Student: What is the starting design, and how does it sit on its target? Here are the sequences.

Target, the copper chaperone PCu(A)C from Alphaproteobacteria: MFRRLSLAIFMLTAGLASASCGSPSGELLVENAWARETPEGAPNGAIYLTIRNNTGSDDQLISAASSLARHVGLHTSGEEDGMMRMRPIDSVAIASGSTAQLKPAGDHIMLMGLEKRLEAGTRIPLTLQFEIAGEKTIDVRVIGMTDSPD

Starting binder, an 82-residue minibinder: DPREALREALFDFYYTFIYALPDSRFSERIRKKVYALAYGASTSDLAEQMLEVLDELLEEDDEPRAAIQWYRKFILAYIRQQ

The predicted pose of the binder on its target:
């Protein structure tokens, strides 16, 4: 009888430590937003980031905006006919309880018609529109050609 | 893994720069070389081969000089890290 009580006490202690580290917060989080520097006169920039959906609902990133570019679009990349292809997409889906990564060779945010080069060591604001979570404004770190995004 | 970091940088390079190049024999060759390096992981000298193509194009056609020089700096940085 007492061995079952000892297991219950041990489970409560372990459960608190484990659960608090991994429990969903109930919000959608945008993390580790970065872009690589561009040369002078570059027409485009690419932004990468991670979206963690800790909400109870599926969501979608449907648009983005920045004053640094004439247009901001969502894009994906893949292989077609032995060549890398990039194409616009309408949204990035983030299922409830999941994480979406926008990264090189995958989904990404394109700044098209840059007004100024992206300069290493600066931060640029980016406004994201989610279907359910609504508007979020984040800062994007511009990193150098030899820097790691991590 | 340095090879993974190079491949990631080449995809970013493609999106920010190469994607926007006008269609031409020059941009076609660059797209093919970037694809082979990014997907094939073929040889360690592919970056040097791209540098040689860029240098030949600089001699033959000066028009996209700034773009070629920017690309060369990236390739030289990769070679130096090996």
């Amino acid at each position: 009888m007492f061995r079952r009580l000892s297991l219950a006490i041990f489970m409560l202690t372990a459960g608190l430590a484990s659960a608090s580290c991994g429990s969903p917060s109930g919000e959608l989080l945008v993390e580790n937003a970065w872009a690589r520097e561009t040369p002078e006169g570059a027409p485009n920039g690419a932004i990468y980031l991670t979206i963690r959906n800790n909400t109870g609902s599926d969501d979608q990133l449907i648009s983005a905006a920045s004053s640094l570019a004439r247009h901001v679009g969502l894009h994906t990349s893949g292989e077609e006919d032995g060549m890398m292809r990039m194409r616009p997409i309408d949204s990035v889906a983030i299922a409830s309880g999941s994480t979406a990564q926008l990264k090189p060779a995958g989904d990404h945010i394109m700044l098209m018609g840059l007004e100024k080069r992206l300069e290493a060591g600066t931060r640029i604001p980016l406004t994201l529109q989610f279907e359910i979570a609504g508007e979020k404004t984040i800062d994007v770190r511009v990193i150098g050609m030899t820097d790691s995004p991590d | 893994d340095p090879r993974e970091a190079l491949r990631e940088a080449l995809f970013d390079f493609y999106y920010t720069f190469i994607y926007a190049l006008p269609d031409s024999r020059f941009s076609e060759r660059i797209r093919k070389k970037v694809y082979a390096l990014a997907y094939g992981a073929s040889t360690s000298d592919l970056a040097e081969q791209m540098l040689e193509v860029l240098d030949e194009l600089l001699e033959e056609d000066d028009e996209p000089r700034a773009a070629i020089q920017w690309y060369r700096k990236f390739i030289l940085a990769y070679i130096r890290q090996q």

Tutor: Its first helix supplies most contacts, lying against target strands and loops around Arg36, Tyr48, Met84 and Met86. The second helix reaches target Glu79 and Met83, and the fourth covers target Pro39 and Met145. All structures and outcomes here come from computational predictions of the interface, not from measurements.

Student: Is the first step, E8Y/Y15F/T16H, a predicted improvement or regression?

Tutor: A regression, with no reliable pose. Binder Glu8 originally rests on target Pro104, while Tyr15 hydrogen-bonds to target Ser77 and the Ala105 backbone. Phenylalanine lacks that hydroxyl, but any of the replacements could be responsible.

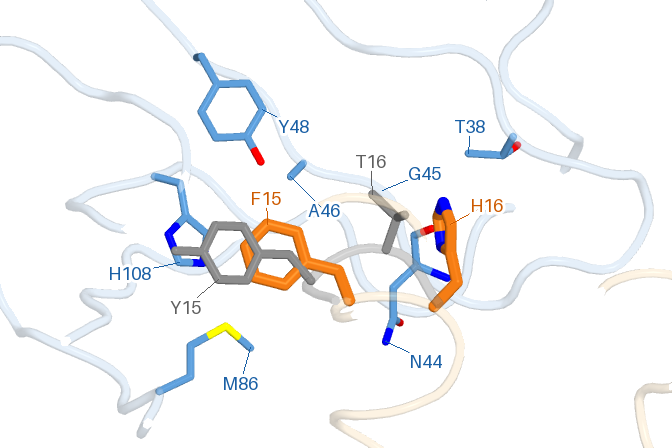
Y15F/T16H near target Asn44, Tyr48 and Met86, with old side chains gray, new ones orange and target residues blue. Dashes in these pictures mark polar contacts in a single prediction; only those that persist from model to model count as bonds in the text.

Student: Does F11Y/Y19I make a better binder in the predictions?

Tutor: No, a worse one, and its placement is uncertain. Binder Phe11 lies against target Met84, Pro104 and Ala105, a nonpolar patch that may not welcome a hydroxyl. Isoleucine also removes the Tyr19 ring from target Met86.

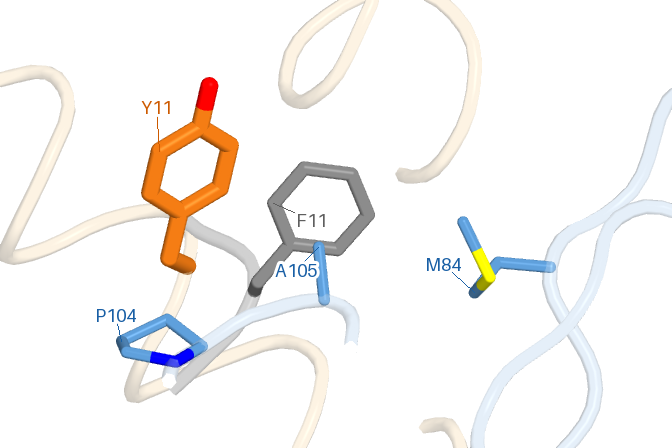
F11Y beside target Met84, Pro104 and Ala105.

Student: Is Y15T/T16S/W70S expected to be deleterious to binding?

Tutor: Yes, deleterious, with no convincing arrangement. The binder loses two large rings: Tyr15 against target Tyr48 and Met110, and Trp70 against target Thr38, Pro39 and Met145. Small polar replacements may cover these surfaces poorly.

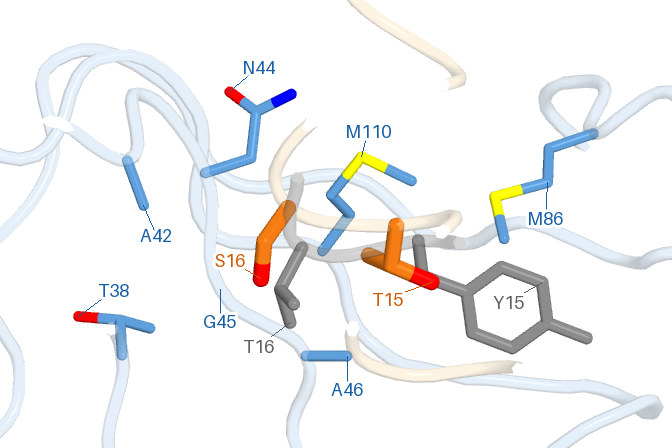
Y15T/T16S near target Asn44, Met86 and Met110.

Student: How does predicted binding shift, if at all, with E8R/Y15W?

Tutor: Downward, and the pose is doubtful. Tryptophan may crowd the site that binder Tyr15 fills, while Arg8 reverses a charge on a helix facing target Arg36.

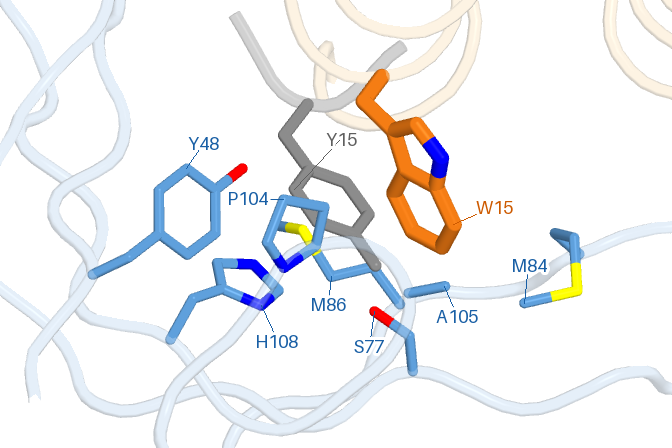
Y15W near target Tyr48, Ser77 and Met86.

Student: Up, down or flat: what is predicted for F11I/D12F/Y19W?

Tutor: Down, without a dependable pose. Binder Asp12 has a salt bridge to target Arg36 and a hydrogen bond to target Tyr48. Phenylalanine can make neither, though the other replacements also reshape side chains that touch target methionines.

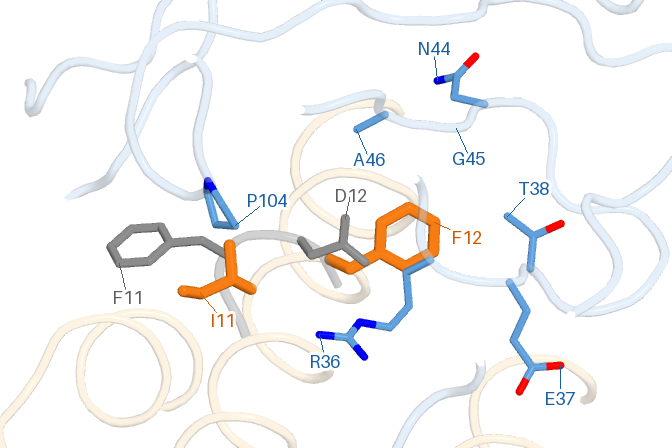
D12F/F11I near target Arg36, Ala46 and Pro104.

Student: Is Y14E/T16F a modelled improvement or regression?

Tutor: A regression, with the fit unresolved. Binder Tyr14 rests on target Met84 and hydrogen-bonds to its backbone, a role glutamate probably fills badly. Phenylalanine adds bulk where binder Thr16 only grazes the target around Asn44.

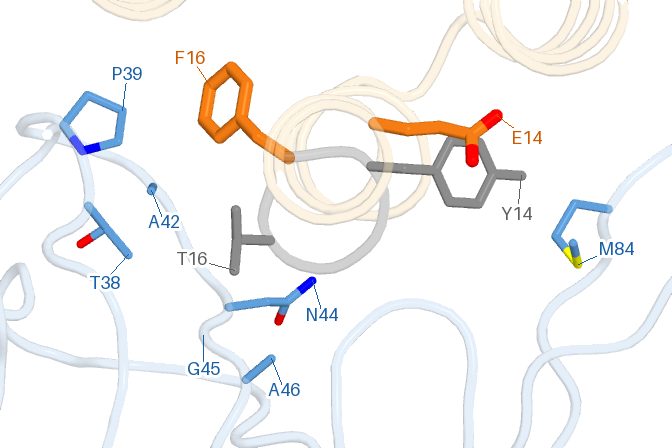
T16F/Y14E near target Thr38, Asn44 and Met84.

Student: Is E8K/A20M predicted to make a better binder?

Tutor: No, a worse one, with no trustworthy placement. Lysine reverses the charge of binder Glu8, and methionine lengthens a loop residue that just brushes target Pro43 and Asn44. Those sparse contacts don't settle the cause.

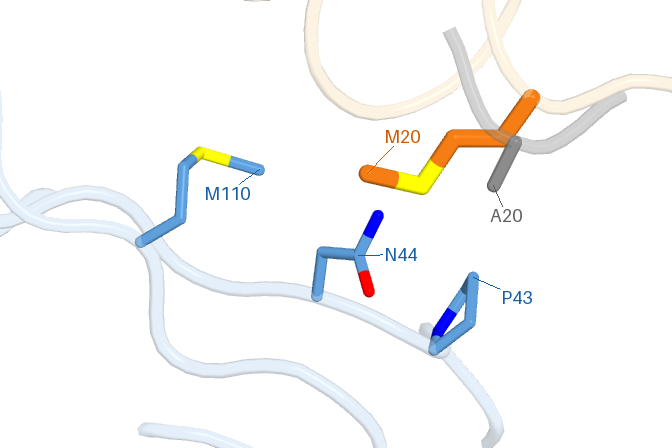
A20M near target Pro43, Asn44 and Met110, with the variant laid onto the earlier design's pose.

Student: Is A9I/K32R deleterious to computed binding?

Tutor: No, it is strongly advantageous, and becomes the best design so far. Neither original residue touches the target steadily. Now binder Ile9 meets target Arg36 and Met145, and Arg32 lies against target Met83. The larger side chains probably extend the interface, though their shares can't be separated.

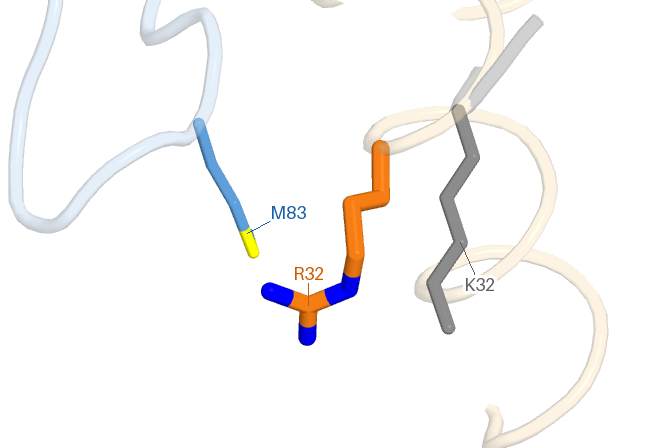
K32R beside target Met83.

Student: From that design, how does D12T/Y15W shift predicted binding?

Tutor: Sharply downward, and the pose becomes unreliable. The replacements alter binder Asp12, which hydrogen-bonds to target Tyr48, and Tyr15, which nestles against that same residue. Both variants with tryptophan at 15 fare poorly, consistent with crowding.

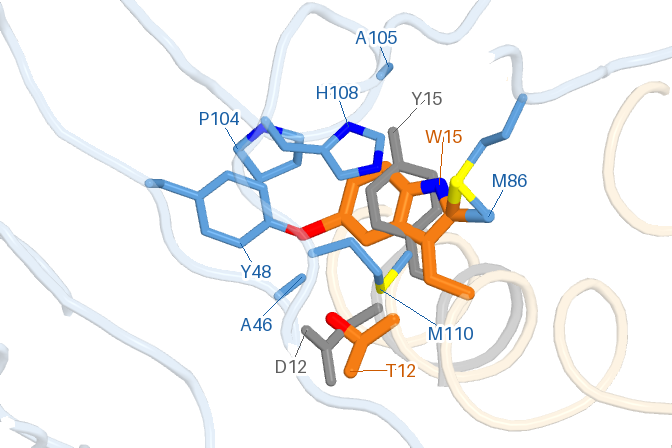
Y15W/D12T near target Tyr48, Met86 and Met110.

Student: Is predicted binding up, down or flat with I9F/Y35F?

Tutor: Flat, so neither is kept. Binder Phe9 retains target Met145 but loses Arg36. Phe35 retains target Met84 but loses Met83 and the hydrogen bond to Glu79. A new backbone hydrogen bond from binder Thr16 to target Asn44 may compensate.

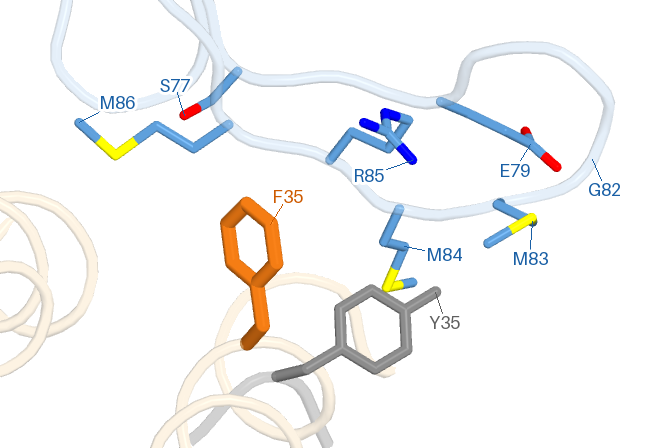
Y35F near target Glu79, Met83 and Met84.

Student: Is I9M/A38L/F74L a predicted improvement or regression over the best design so far?

Tutor: A large regression, with no credible pose. Binder Ile9 and Phe74 both contact target Met145, so two of its partners change together. Leucine might also crowd target Met84, which binder Ala38 scarcely reaches.

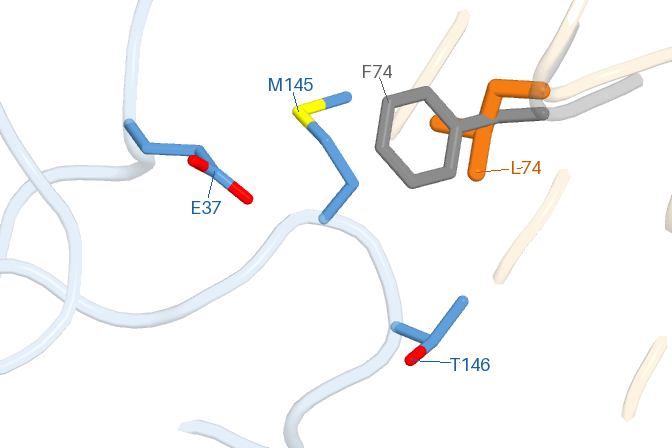
F74L near target Glu37, Met145 and Thr146.

Student: Does T16V/Y71F make a better binder, as modelled?

Tutor: No, a worse one. Binder Val16 keeps target Asn44 and adds Thr38, while Phe71 keeps target Met145 but loses Pro39. Each replacement removes a hydroxyl, yet no lost hydrogen bond explains the decline.

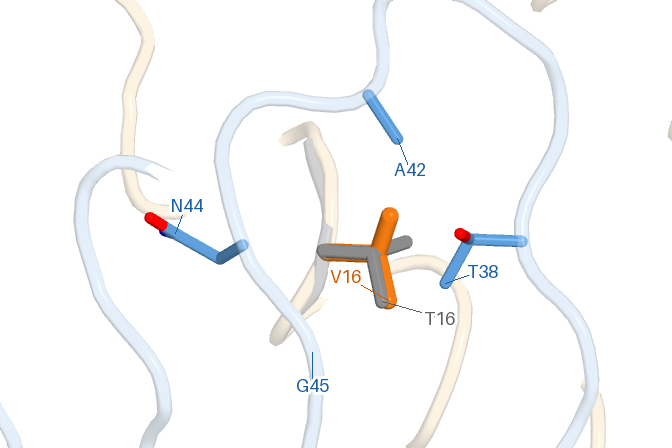
T16V near target Thr38, Ala42 and Asn44.

Student: Is D12S/E28P/Y71F predicted to be deleterious?

Tutor: Yes, severely, and the placement is uncertain. Proline replaces binder Glu28, which touches target Met83, and could distort the second helix. Serine may fall short of the bond Asp12 makes to target Tyr48, and Tyr71 again loses its hydroxyl.

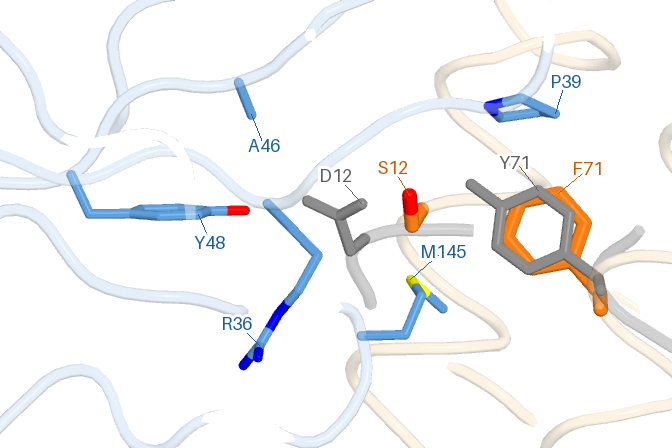
Y71F/D12S near target Pro39, Tyr48 and Met145.

Student: Which way does Y15R/A20Y/A38Q shift computed binding?

Tutor: Downward. Binder Arg15 keeps much of the tyrosine's packing and hydrogen-bonds to target Tyr48, but loses bonds to target Asn44 and Ala105. Tyr20 moves from target Pro43 to Asn44, and Gln38 reaches target Met84. Placing a charge among methionines may be costly.

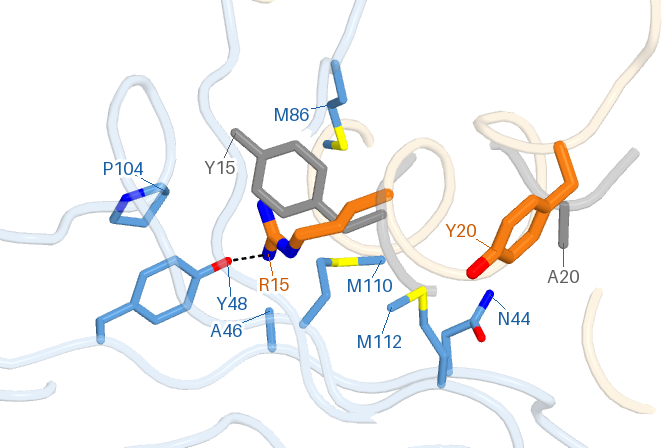
Y15R/A20Y near target Asn44, Tyr48 and Met110.

Student: Up, down or flat for E8F/T16K, in the predictions?

Tutor: Far down, with no dependable arrangement. In the best design so far, binder Glu8 forms a salt bridge with target Arg36, which phenylalanine cannot do. Lysine may also be too long where binder Thr16 sits against target Asn44.

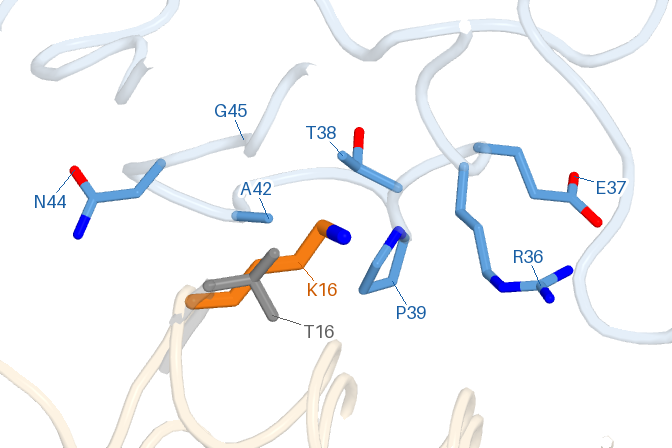
T16K near target Arg36, Thr38 and Asn44.

Student: Is D12Y/Y39A a computed improvement or regression?

Tutor: A regression. Binder Tyr12 trades the bond to target Tyr48 for bonds to the target's Arg36 and Glu37 backbone, and touches Met145. But Ala39 gives up target Met84, as does binder Tyr14. Uncovering that methionine may outweigh the gains.

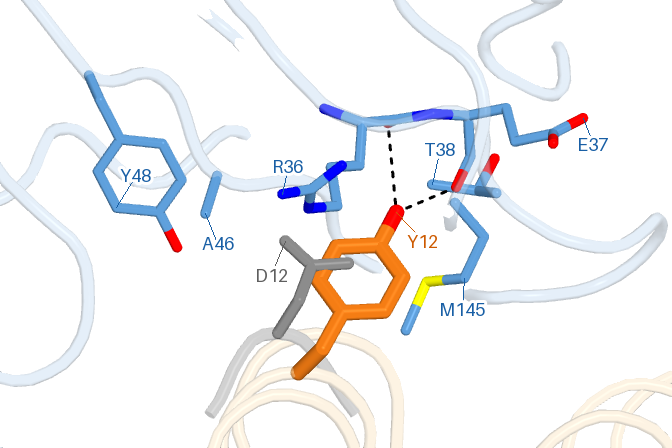
D12Y near target Arg36, Glu37 and Tyr48.

Student: Is A5L/F11M/Y15A expected to make a better binder?

Tutor: Yes, and it becomes the best design so far. Binder Leu5 newly reaches target Thr146, and Met11 retains target Met84 and Ala105. Ala15 sheds many of the tyrosine's contacts but keeps target Met86, Met110 and the backbone bond to Asn44. Binder Asp12 regains its salt bridge to target Arg36, and Tyr19 hydrogen-bonds to target His75. Less bulk may let the helix settle differently. No single replacement earns the credit, but Tyr15 is evidently dispensable in this combination.

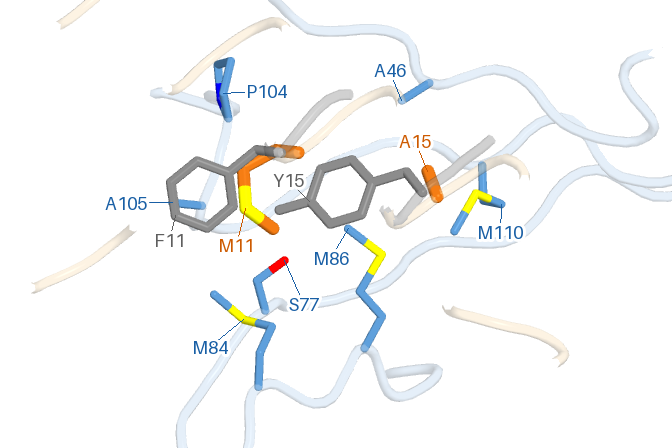
Y15A/F11M near target Met84, Met86 and Met110.

Student: On that new design, is R31L/Y71F deleterious to predicted binding?

Tutor: Yes, deleterious. Leucine removes the like-charge pairing of binder Arg31 with target Arg85, while keeping its packing and its backbone bond to target Met84. Phe71 still touches target Pro39 and Met145. The contacts don't explain this loss.

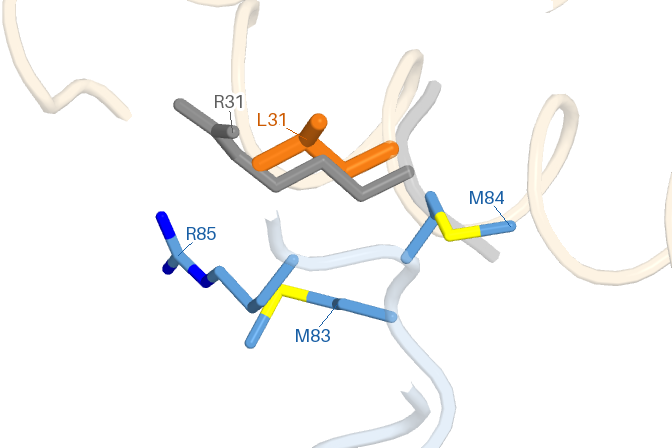
R31L beside target Met83, Met84 and Arg85.

Student: How does modelled binding shift with Y35A/W70F?

Tutor: Upward, so both are kept. Binder Ala35 still touches target Glu79, Met83 and Met84, and Phe70 keeps the tryptophan's partners, including target Pro39 and Met145. Binder Tyr39 now reaches target Glu79 and hydrogen-bonds to the Gly78 backbone, perhaps using space vacated at 35. This comes despite binder Leu5 losing target Thr146 and Asp12 losing its bond to target Tyr48.

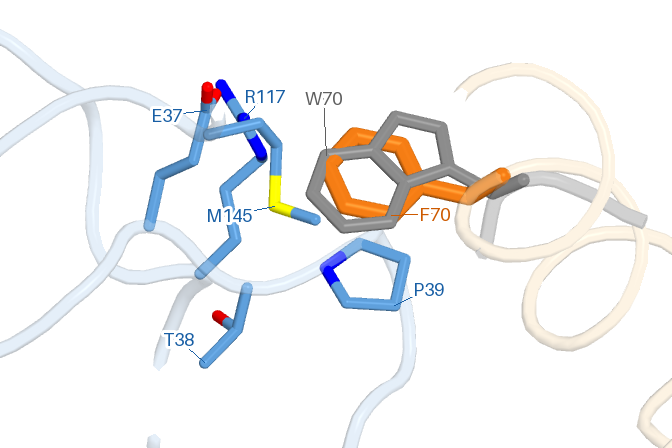
W70F near target Thr38, Pro39 and Met145.

Student: Which design is best overall?

Tutor: That last one, carrying A5L/A9I/F11M/Y15A/K32R/Y35A/W70F. It is predicted to bind far better than the start, with a confidently modelled interface.

Final binder: DPRELLREILMDFYATFIYALPDSRFSERIRRKVAALAYGASTSDLAEQMLEVLDELLEEDDEPRAAIQFYRKFILAYIRQQ

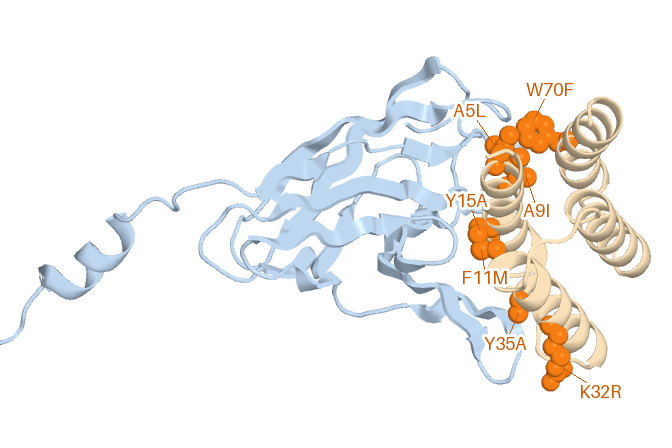
The whole final complex, with the target pale blue, the binder pale orange and side chains that differ from the start as orange spheres.

Student: So what does this target want from a binder?

Tutor: The predictions favor covering its methionines with well-fitted, largely nonpolar surfaces. Binder Met11, Tyr14, Val34, Ala35 and Tyr39 surround target Met84, while Ala15 and Tyr19 cover target Met86 and Met110. Binder Ile9 and the rings at 70, 71 and 74 gather on target Met145, and the long side chains at 28, 31 and 32 lie against target Met83.

Polar contacts complete the fit: binder Glu8 and Asp23 pair with target Arg36 and Arg85, and tyrosines at 14, 19 and 39 supply hydrogen bonds. The favored design has alanines at 15 and 35, so bigger is not always better.

The predictions discourage replacing the binder's acids at 8 and 12, adding bulk at 16, placing tryptophan at 15, shrinking Tyr39 or removing the Tyr71 hydroxyl. Each of those changes comes with other replacements, so these cautions remain inferences.